Nanobody variants against prefoldin subunit 6

This site on prefoldin subunit 6 from Saccharomycetales mixes hydrophobic side chains with acidic and basic ones, across both helices and strands. A binder has to cover the nonpolar surface without stranding charges or backbone polar groups away from water. All structures and binding changes described here are computed predictions, not experimental observations.

Target sequence: MSDLAAAYQALQSELEVLVIARQKLETQLQENKIVSEEFSELKEDTQVYKLTGNVLLPVEQSEANSNVAKRLEFIQTEIGRCENNLKAKQQEQEKLRAELIKLRGAQ

Starting nanobody: AVQLQASGGGFVQPGGSLRLSCAASGFRFHLYSMGWFRQAPGKEREFVSAIRPSDGETYYADSVKGRFTISRDNSKNTVYLQMNSLRAEDTATYYCAALDFLFDGSYLAVYWGQGTQVTVSS

The predicted pose of the binder on its target:
Amino acid sequence: MSDLAAAYQALQSELEVLVIARQKLETQLQENKIVSEEFSELKEDTQVYKLTGNVLLPVEQSEANSNVAKRLEFIQTEIGRCENNLKAKQQEQEKLRAELIKLRGAQ
Amino acid sequence: AVQLQASGGGFVQPGGSLRLSCAASGFRFHLYSMGWFRQAPGKEREFVSAIRPSDGETYYADSVKGRFTISRDNSKNTVYLQMNSLRAEDTATYYCAALDFLFDGSYLAVYWGQGTQVTVSS
Repeated sequence: MSDLAAAYQALQSELEVLVIARQKLETQLQENKIVSEEFSELKEDTQVYKLTGNVLLPVEQSEANSNVAKRLEFIQTEIGRCENNLKAKQQEQEKLRAELIKLRGAQ
Repeated sequence: AVQLQASGGGFVQPGGSLRLSCAASGFRFHLYSMGWFRQAPGKEREFVSAIRPSDGETYYADSVKGRFTISRDNSKNTVYLQMNSLRAEDTATYYCAALDFLFDGSYLAVYWGQGTQVTVSS
């Protein structure tokens, strides 16, 4: 009895964490889309550099745009993983809720 | 048009302090990391400090850690560099830049300012 209720409560807490994580990823996606759009509007003669550690090297604008695009794809993939986890946890929670209802009805 | 205007440089004795400012316009300032770089005559431009957007996490080159403090004010689109305990080797032109963080742990330095001269001499 209390073991099922405790499991339901733990699952509710896990779902809340995933909802917050999804919202954070959506915000990151929108912010990075804005930066990507600003990069796509750079003047052709603008020189872009890459800083790795203390080393500053010139890069082509096409490479810079490709790096930003890869970041957008990564964020979209992480959102997809988070949505799949949410679906799985919601299904598990519905199973636990159904079991709790059955236990009440068996009285 | 994108503009980064650095100011606050000057002449100062060793042990002295200066505060640099960099006013930005023409891009979404609050979405970018902001950085300071410096270049002494005959040397390559080197990283000094950076500050991330919104969470404000800061990074410093080892040579300035503990002496320099970077900060930003998103309401004024301005980044600052407080330089304390200045030394002769800090003499350089200081540049601000708008940086975009990459997945591999590097940055794209996209927008650059004109720079401001800092001279530390007896």

Residues are numbered sequentially along each chain, not by an antibody scheme. All swaps are in the binder. Each mutant is built on and compared with the template, meaning the best design so far.

Y111S, in CDR3, is predicted to impair binding. The binder's Tyr111 rests against target Leu42, whereas serine finds no lasting partner. Losing this nonpolar cover probably outweighs the backbone hydrogen bonds that the framework gains to target Asn54 and Leu56.

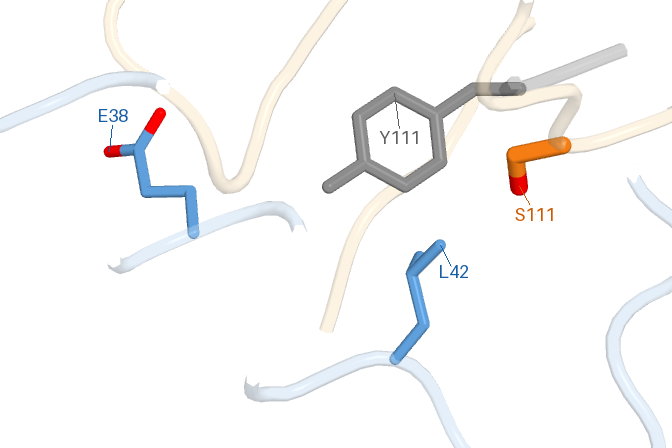
Y111S near target Glu38 and Leu42, with the old side chain gray, the new one orange and target residues blue. Here and below, any dashes link polar atoms that lie close in one sampled model; the text counts only contacts that most of the models share.

F103S/G105D/L108Y has lower predicted affinity. In the template, Phe103 meets target Phe74, Leu108 meets target Ala64, and Gly105 has no stable contact. The mutant cannot be placed reliably on the target, so its contacts offer no explanation.

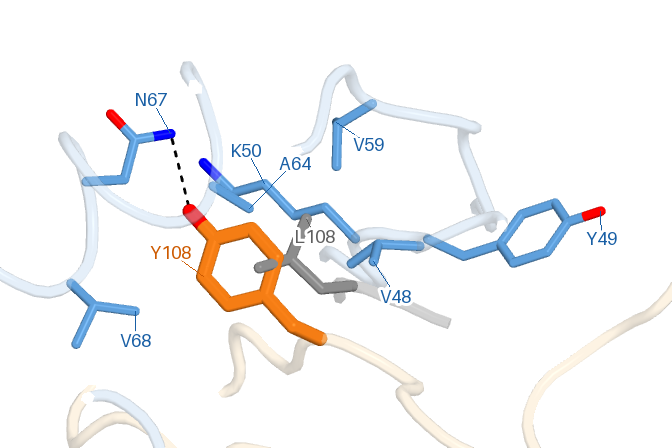
L108Y among target Val48, Lys50, Ala64 and Asn67.

L31M/Y107D/A109S is predicted to bind far worse. The template's Leu31 lies on a target helix, while its Tyr107 and Ala109 form backbone hydrogen bonds with target Leu51 and Tyr49. Polar replacements may upset this strand pairing, but the mutant's binding mode is uncertain and no swap is isolated.

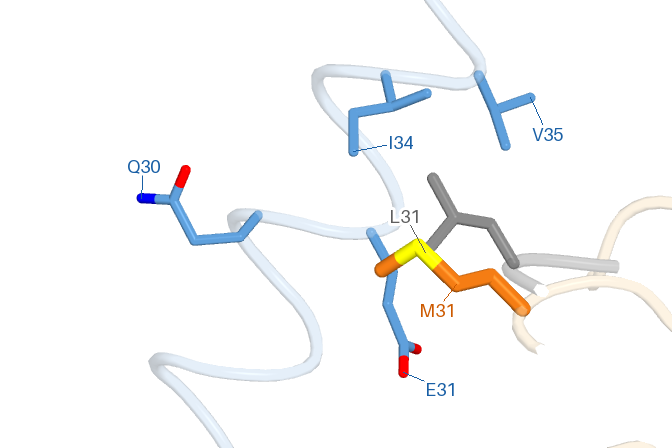
L31M beside target Glu31, Ile34 and Val35.

Y107W is predicted to improve binding and is carried forward. Like tyrosine, tryptophan bonds to the backbone of target Leu51 and lies against that residue, which its larger ring may cover better. Nearby, contact with target Lys50 passes from binder Leu102 to Leu108.

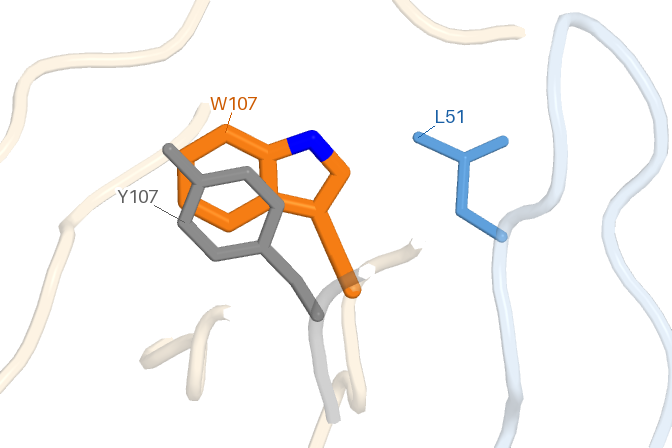
Y107W beside target Leu51.

With L31A, in CDR1, predicted affinity is higher, and this mutant becomes the template. Alanine still touches target Glu31 and Ile34 but no longer reaches Val35. Binder Arg28 gains salt bridges to target Glu37 and Glu38, while binder Asp100 loses its bridge to target Arg71. The smaller side chain may let the loop settle differently against the helix.

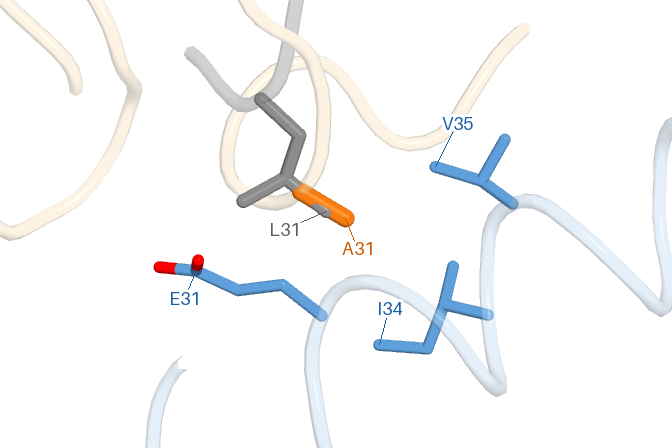
L31A with target Glu31, Ile34 and Val35.

D100F leaves predicted binding about the same and is not kept. Aspartate touches only target Val35, while phenylalanine also reaches Asn32, Val68 and Arg71. The added packing may be offset by the loss of binder Phe101's backbone hydrogen bond to target Arg71.

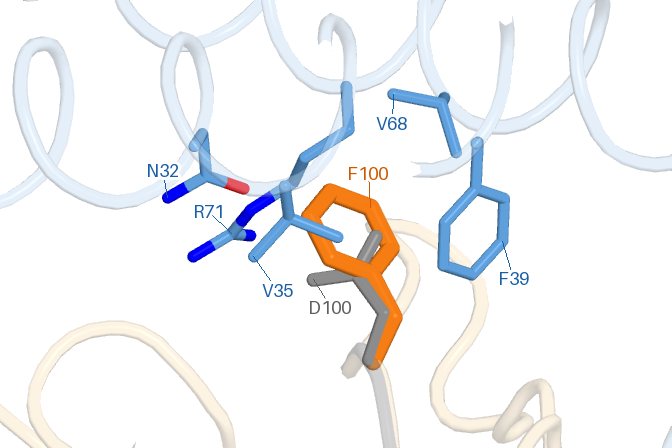
D100F among target Asn32, Val35, Val68 and Arg71.

F27L/Y32W/S54I is inferior by the score. Binder position 27 still only grazes target Glu38, and Trp32 preserves tyrosine's contacts with target Val35 and Glu38. In CDR2, Ile54 reaches target Thr27 but lacks serine's side-chain hydrogen bond to target Glu31. That change may contribute, although the swaps cannot be separated.

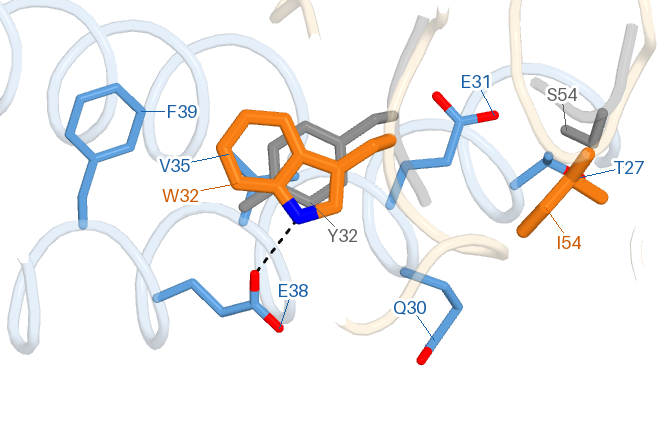
Y32W and S54I with target Thr27, Glu31, Val35 and Glu38.

For P53H/L108W/A109M, predicted affinity is much lower. The template sets Pro53 against target Glu31, Leu108 among target Phe39, Val48, Lys50 and Ala64, and Ala109 along the backbone of target Tyr49. All the replacements are larger, so crowding is plausible, but there is no trustworthy model of the complex to confirm it.

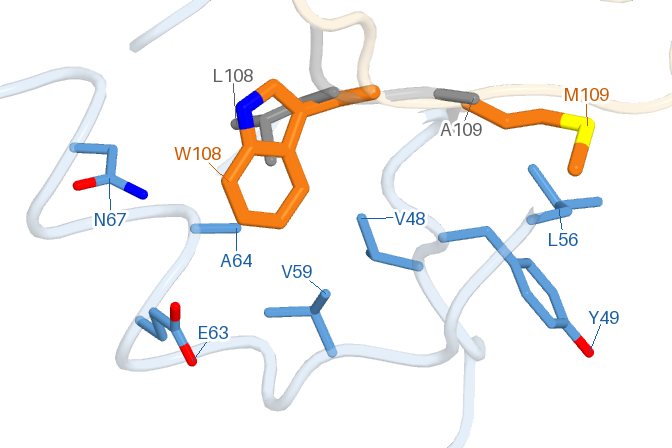
L108W and A109M near target Val48, Tyr49, Leu56 and Ala64.

L108Y alone is predicted to bind worse. Tyrosine keeps leucine's partners, adds target Val59, Asn67 and Val68, and hydrogen-bonds to Asn67. However, binder Leu102 loses contact with that asparagine, and binder Asp104 loses its salt bridge to target Lys50. The ring seems to gain contacts at its neighbors' expense.

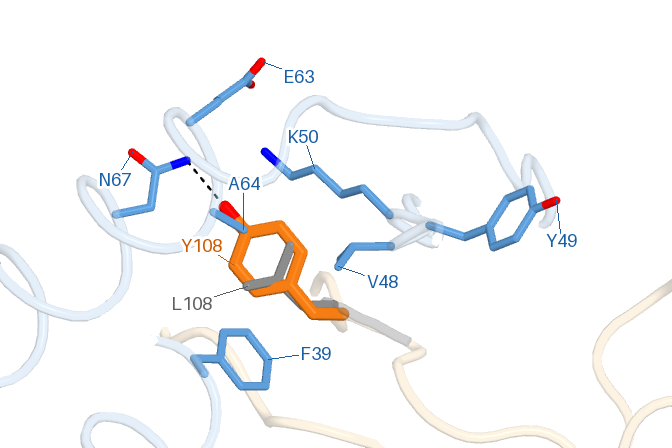
L108Y with target Phe39, Val48, Lys50 and Asn67.

L102G is roughly level by the score, so the template stays. Leucine leans on target Asn67, whereas glycine only brushes target Arg71. Removing the whole side chain changes so little that it probably contributes little overall.

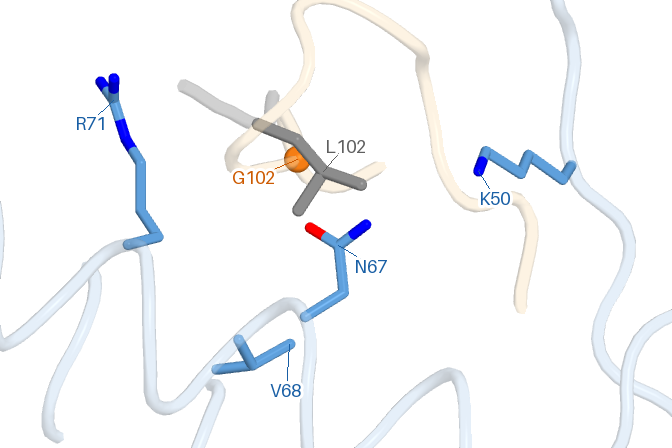
L102G near target Asn67 and Arg71.

A109Y is predicted to impair binding severely. The backbone hydrogen bond to target Tyr49 survives, and the ring adds contacts with target Tyr49, Leu51 and Leu56. These contacts do not explain the drop, though a bulky group may strain the close approach of the paired strands.

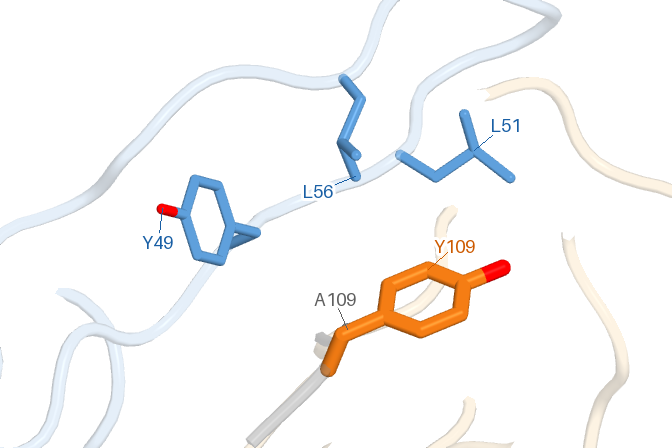
A109Y beside target Tyr49, Leu51 and Leu56.

S54Y is far inferior by the score. Serine hydrogen-bonds to target Glu31 through both backbone and side chain. Tyrosine keeps only the backbone bond and lies against target Thr27, which suggests that a large ring is a poor substitute for a compact polar group here.

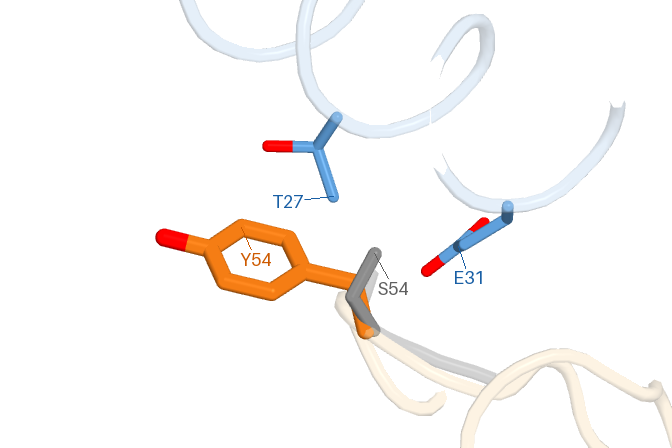
S54Y with target Thr27 and Glu31.

S106M/W107I/Y111F is predicted to bind about as well as the template and is not adopted. Binder Ile107 and Phe111 maintain the contacts with target Leu51 and Leu42, respectively. Met106 trades serine's contacts with target Lys50 and Thr52 for Asn67, and binder Asp104 loses its salt bridge. Positions 107 and 111 appear to accept other hydrophobic residues, although opposing effects could be cancelling.

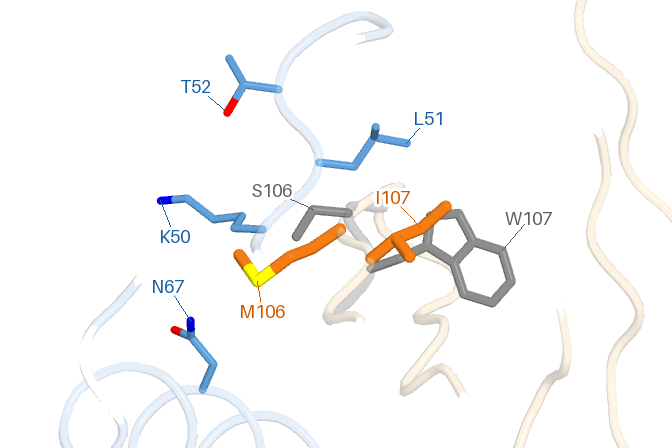
W107I and S106M with target Lys50, Leu51, Thr52 and Asn67.

R28E/S54V/F101E lowers predicted affinity. Binder Glu28 gives up arginine's salt bridges and puts a negative charge near target Glu38. Val54 loses both of serine's hydrogen bonds to target Glu31, while Glu101 retains the backbone bond to target Arg71. Repulsion and lost hydrogen bonding could both contribute.

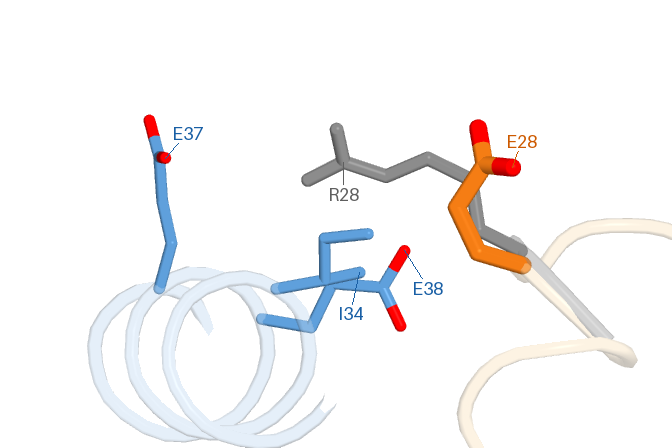
R28E beside target Ile34, Glu37 and Glu38.

S106D makes essentially no difference to predicted binding and is not retained. Aspartate keeps serine's partners, adding a salt bridge to target Lys50 and a hydrogen bond to target Thr52. These may only repay the cost of stripping water from the carboxylate.

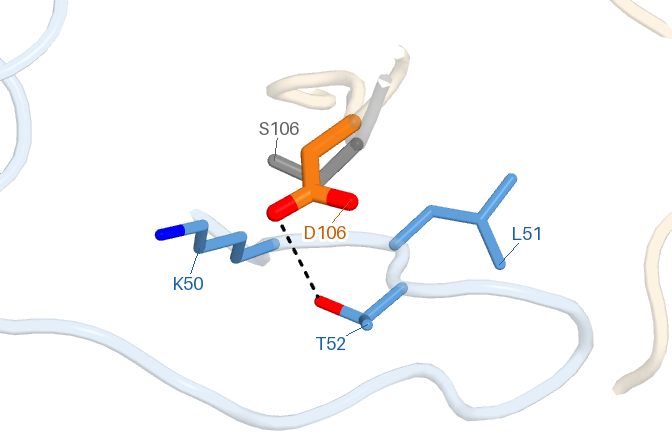
S106D beside target Lys50, Leu51 and Thr52.

R28T/D100F/V110I is superior by the score and becomes the template. Thr28 replaces arginine's salt bridges with a side-chain hydrogen bond to target Glu38, keeping the backbone bond and the contact with target Ile34. Phe100 again spreads across target Asn32, Val35, Val68 and Arg71, and Ile110 brings a larger side chain to valine's partners, target Phe39 and Leu42. Since D100F alone is neutral, the gain probably needs one or both of the other swaps.

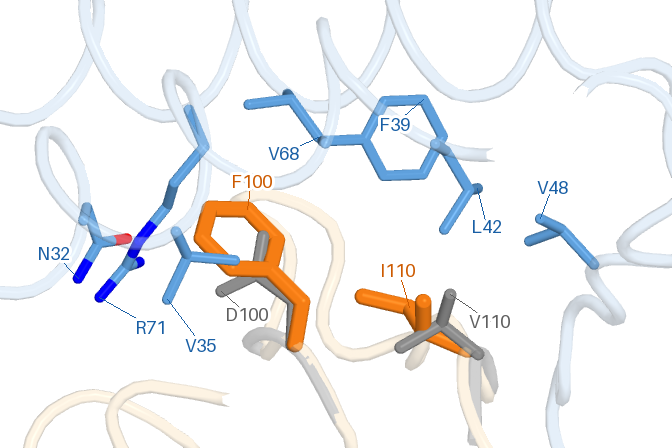
V110I and D100F with target Val35, Phe39, Leu42, Val68 and Arg71.

With S54D, predicted affinity is about unchanged, and the template stands. Aspartate keeps the backbone bond to target Glu31 but replaces serine's side-chain bond with a nearby like charge. A new salt bridge from binder Asp55 to target Lys24 may compensate.

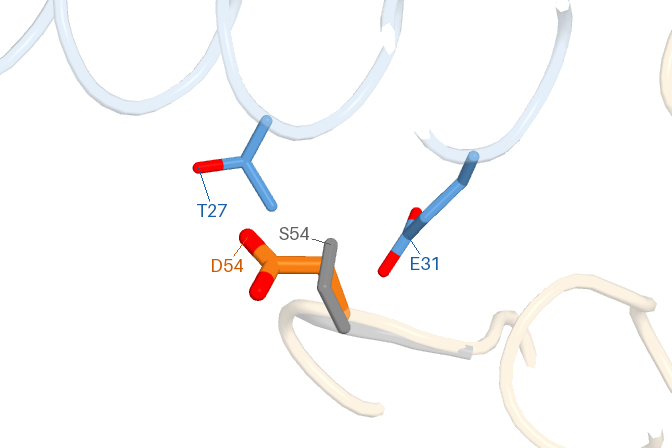
S54D near target Thr27 and Glu31.

T28K/S54N/A109L is predicted to bind worse. Binder Lys28 and Asn54 keep their backbone bonds to target Glu38 and Glu31 but lose the side-chain ones, and Asn54 now touches target Thr27. Leu109 reaches target Leu56, which binder Phe37 no longer contacts. This fits crowding at position 109, though no single swap can be blamed.

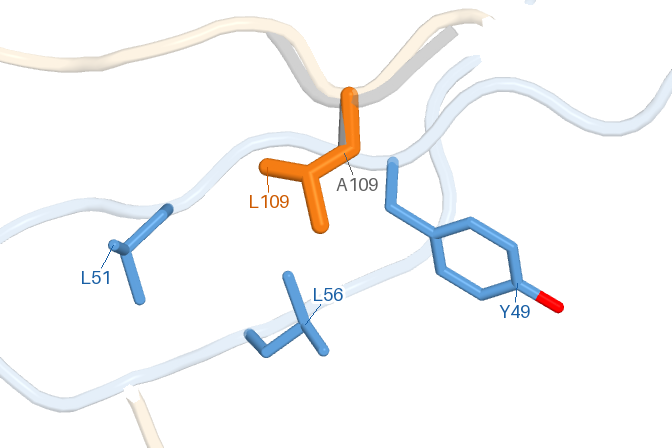
A109L with target Tyr49, Leu51 and Leu56.

The best design overall carries R28T/L31A/D100F/Y107W/V110I. It is predicted to bind far better than the starting nanobody, and its interface is modelled with confidence.

Its sequence: AVQLQASGGGFVQPGGSLRLSCAASGFTFHAYSMGWFRQAPGKEREFVSAIRPSDGETYYADSVKGRFTISRDNSKNTVYLQMNSLRAEDTATYYCAALFFLFDGSWLAIYWGQGTQVTVSS

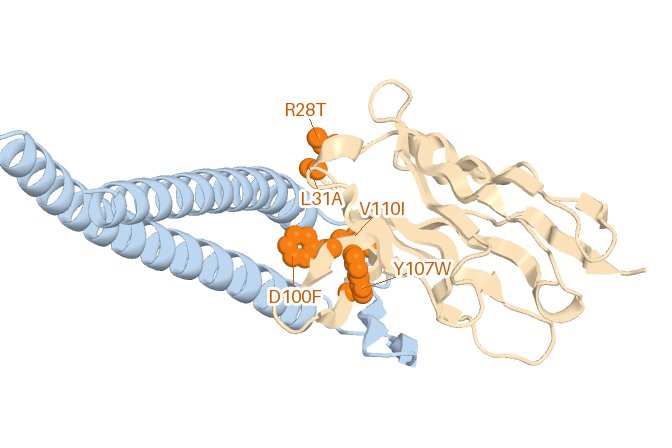
The whole final complex, with the target pale blue, the binder pale orange and side chains that differ from the start as orange spheres.

The predictions favor a binder whose CDR3 backbone pairs with target Leu51 and Tyr49 through positions 107 and 109, with hydrophobic side chains around that pairing. Tryptophan is preferred to tyrosine at 107, leucine suits 108 and alanine suits 109. An aromatic ring at 111 covers target Leu42, while framework Phe37, Phe47 and Trp112 cover the target's strands. Binder Phe100 and Ile110 supply nonpolar contact with the helices and are favored as a set with Thr28.

Along the helix bearing target Glu31 and Glu38, the predictions favor a small residue at binder position 31 and hydroxyl donors such as Thr28, Tyr32 and Ser54. They argue against bulky residues at 54, 108 and 109, against shrinking 111 to serine and, less certainly, against acidic residues at 28 and 107. Extra contacts or salt bridges do not by themselves raise predicted affinity, so each is best weighed against the space it takes and the interactions it displaces.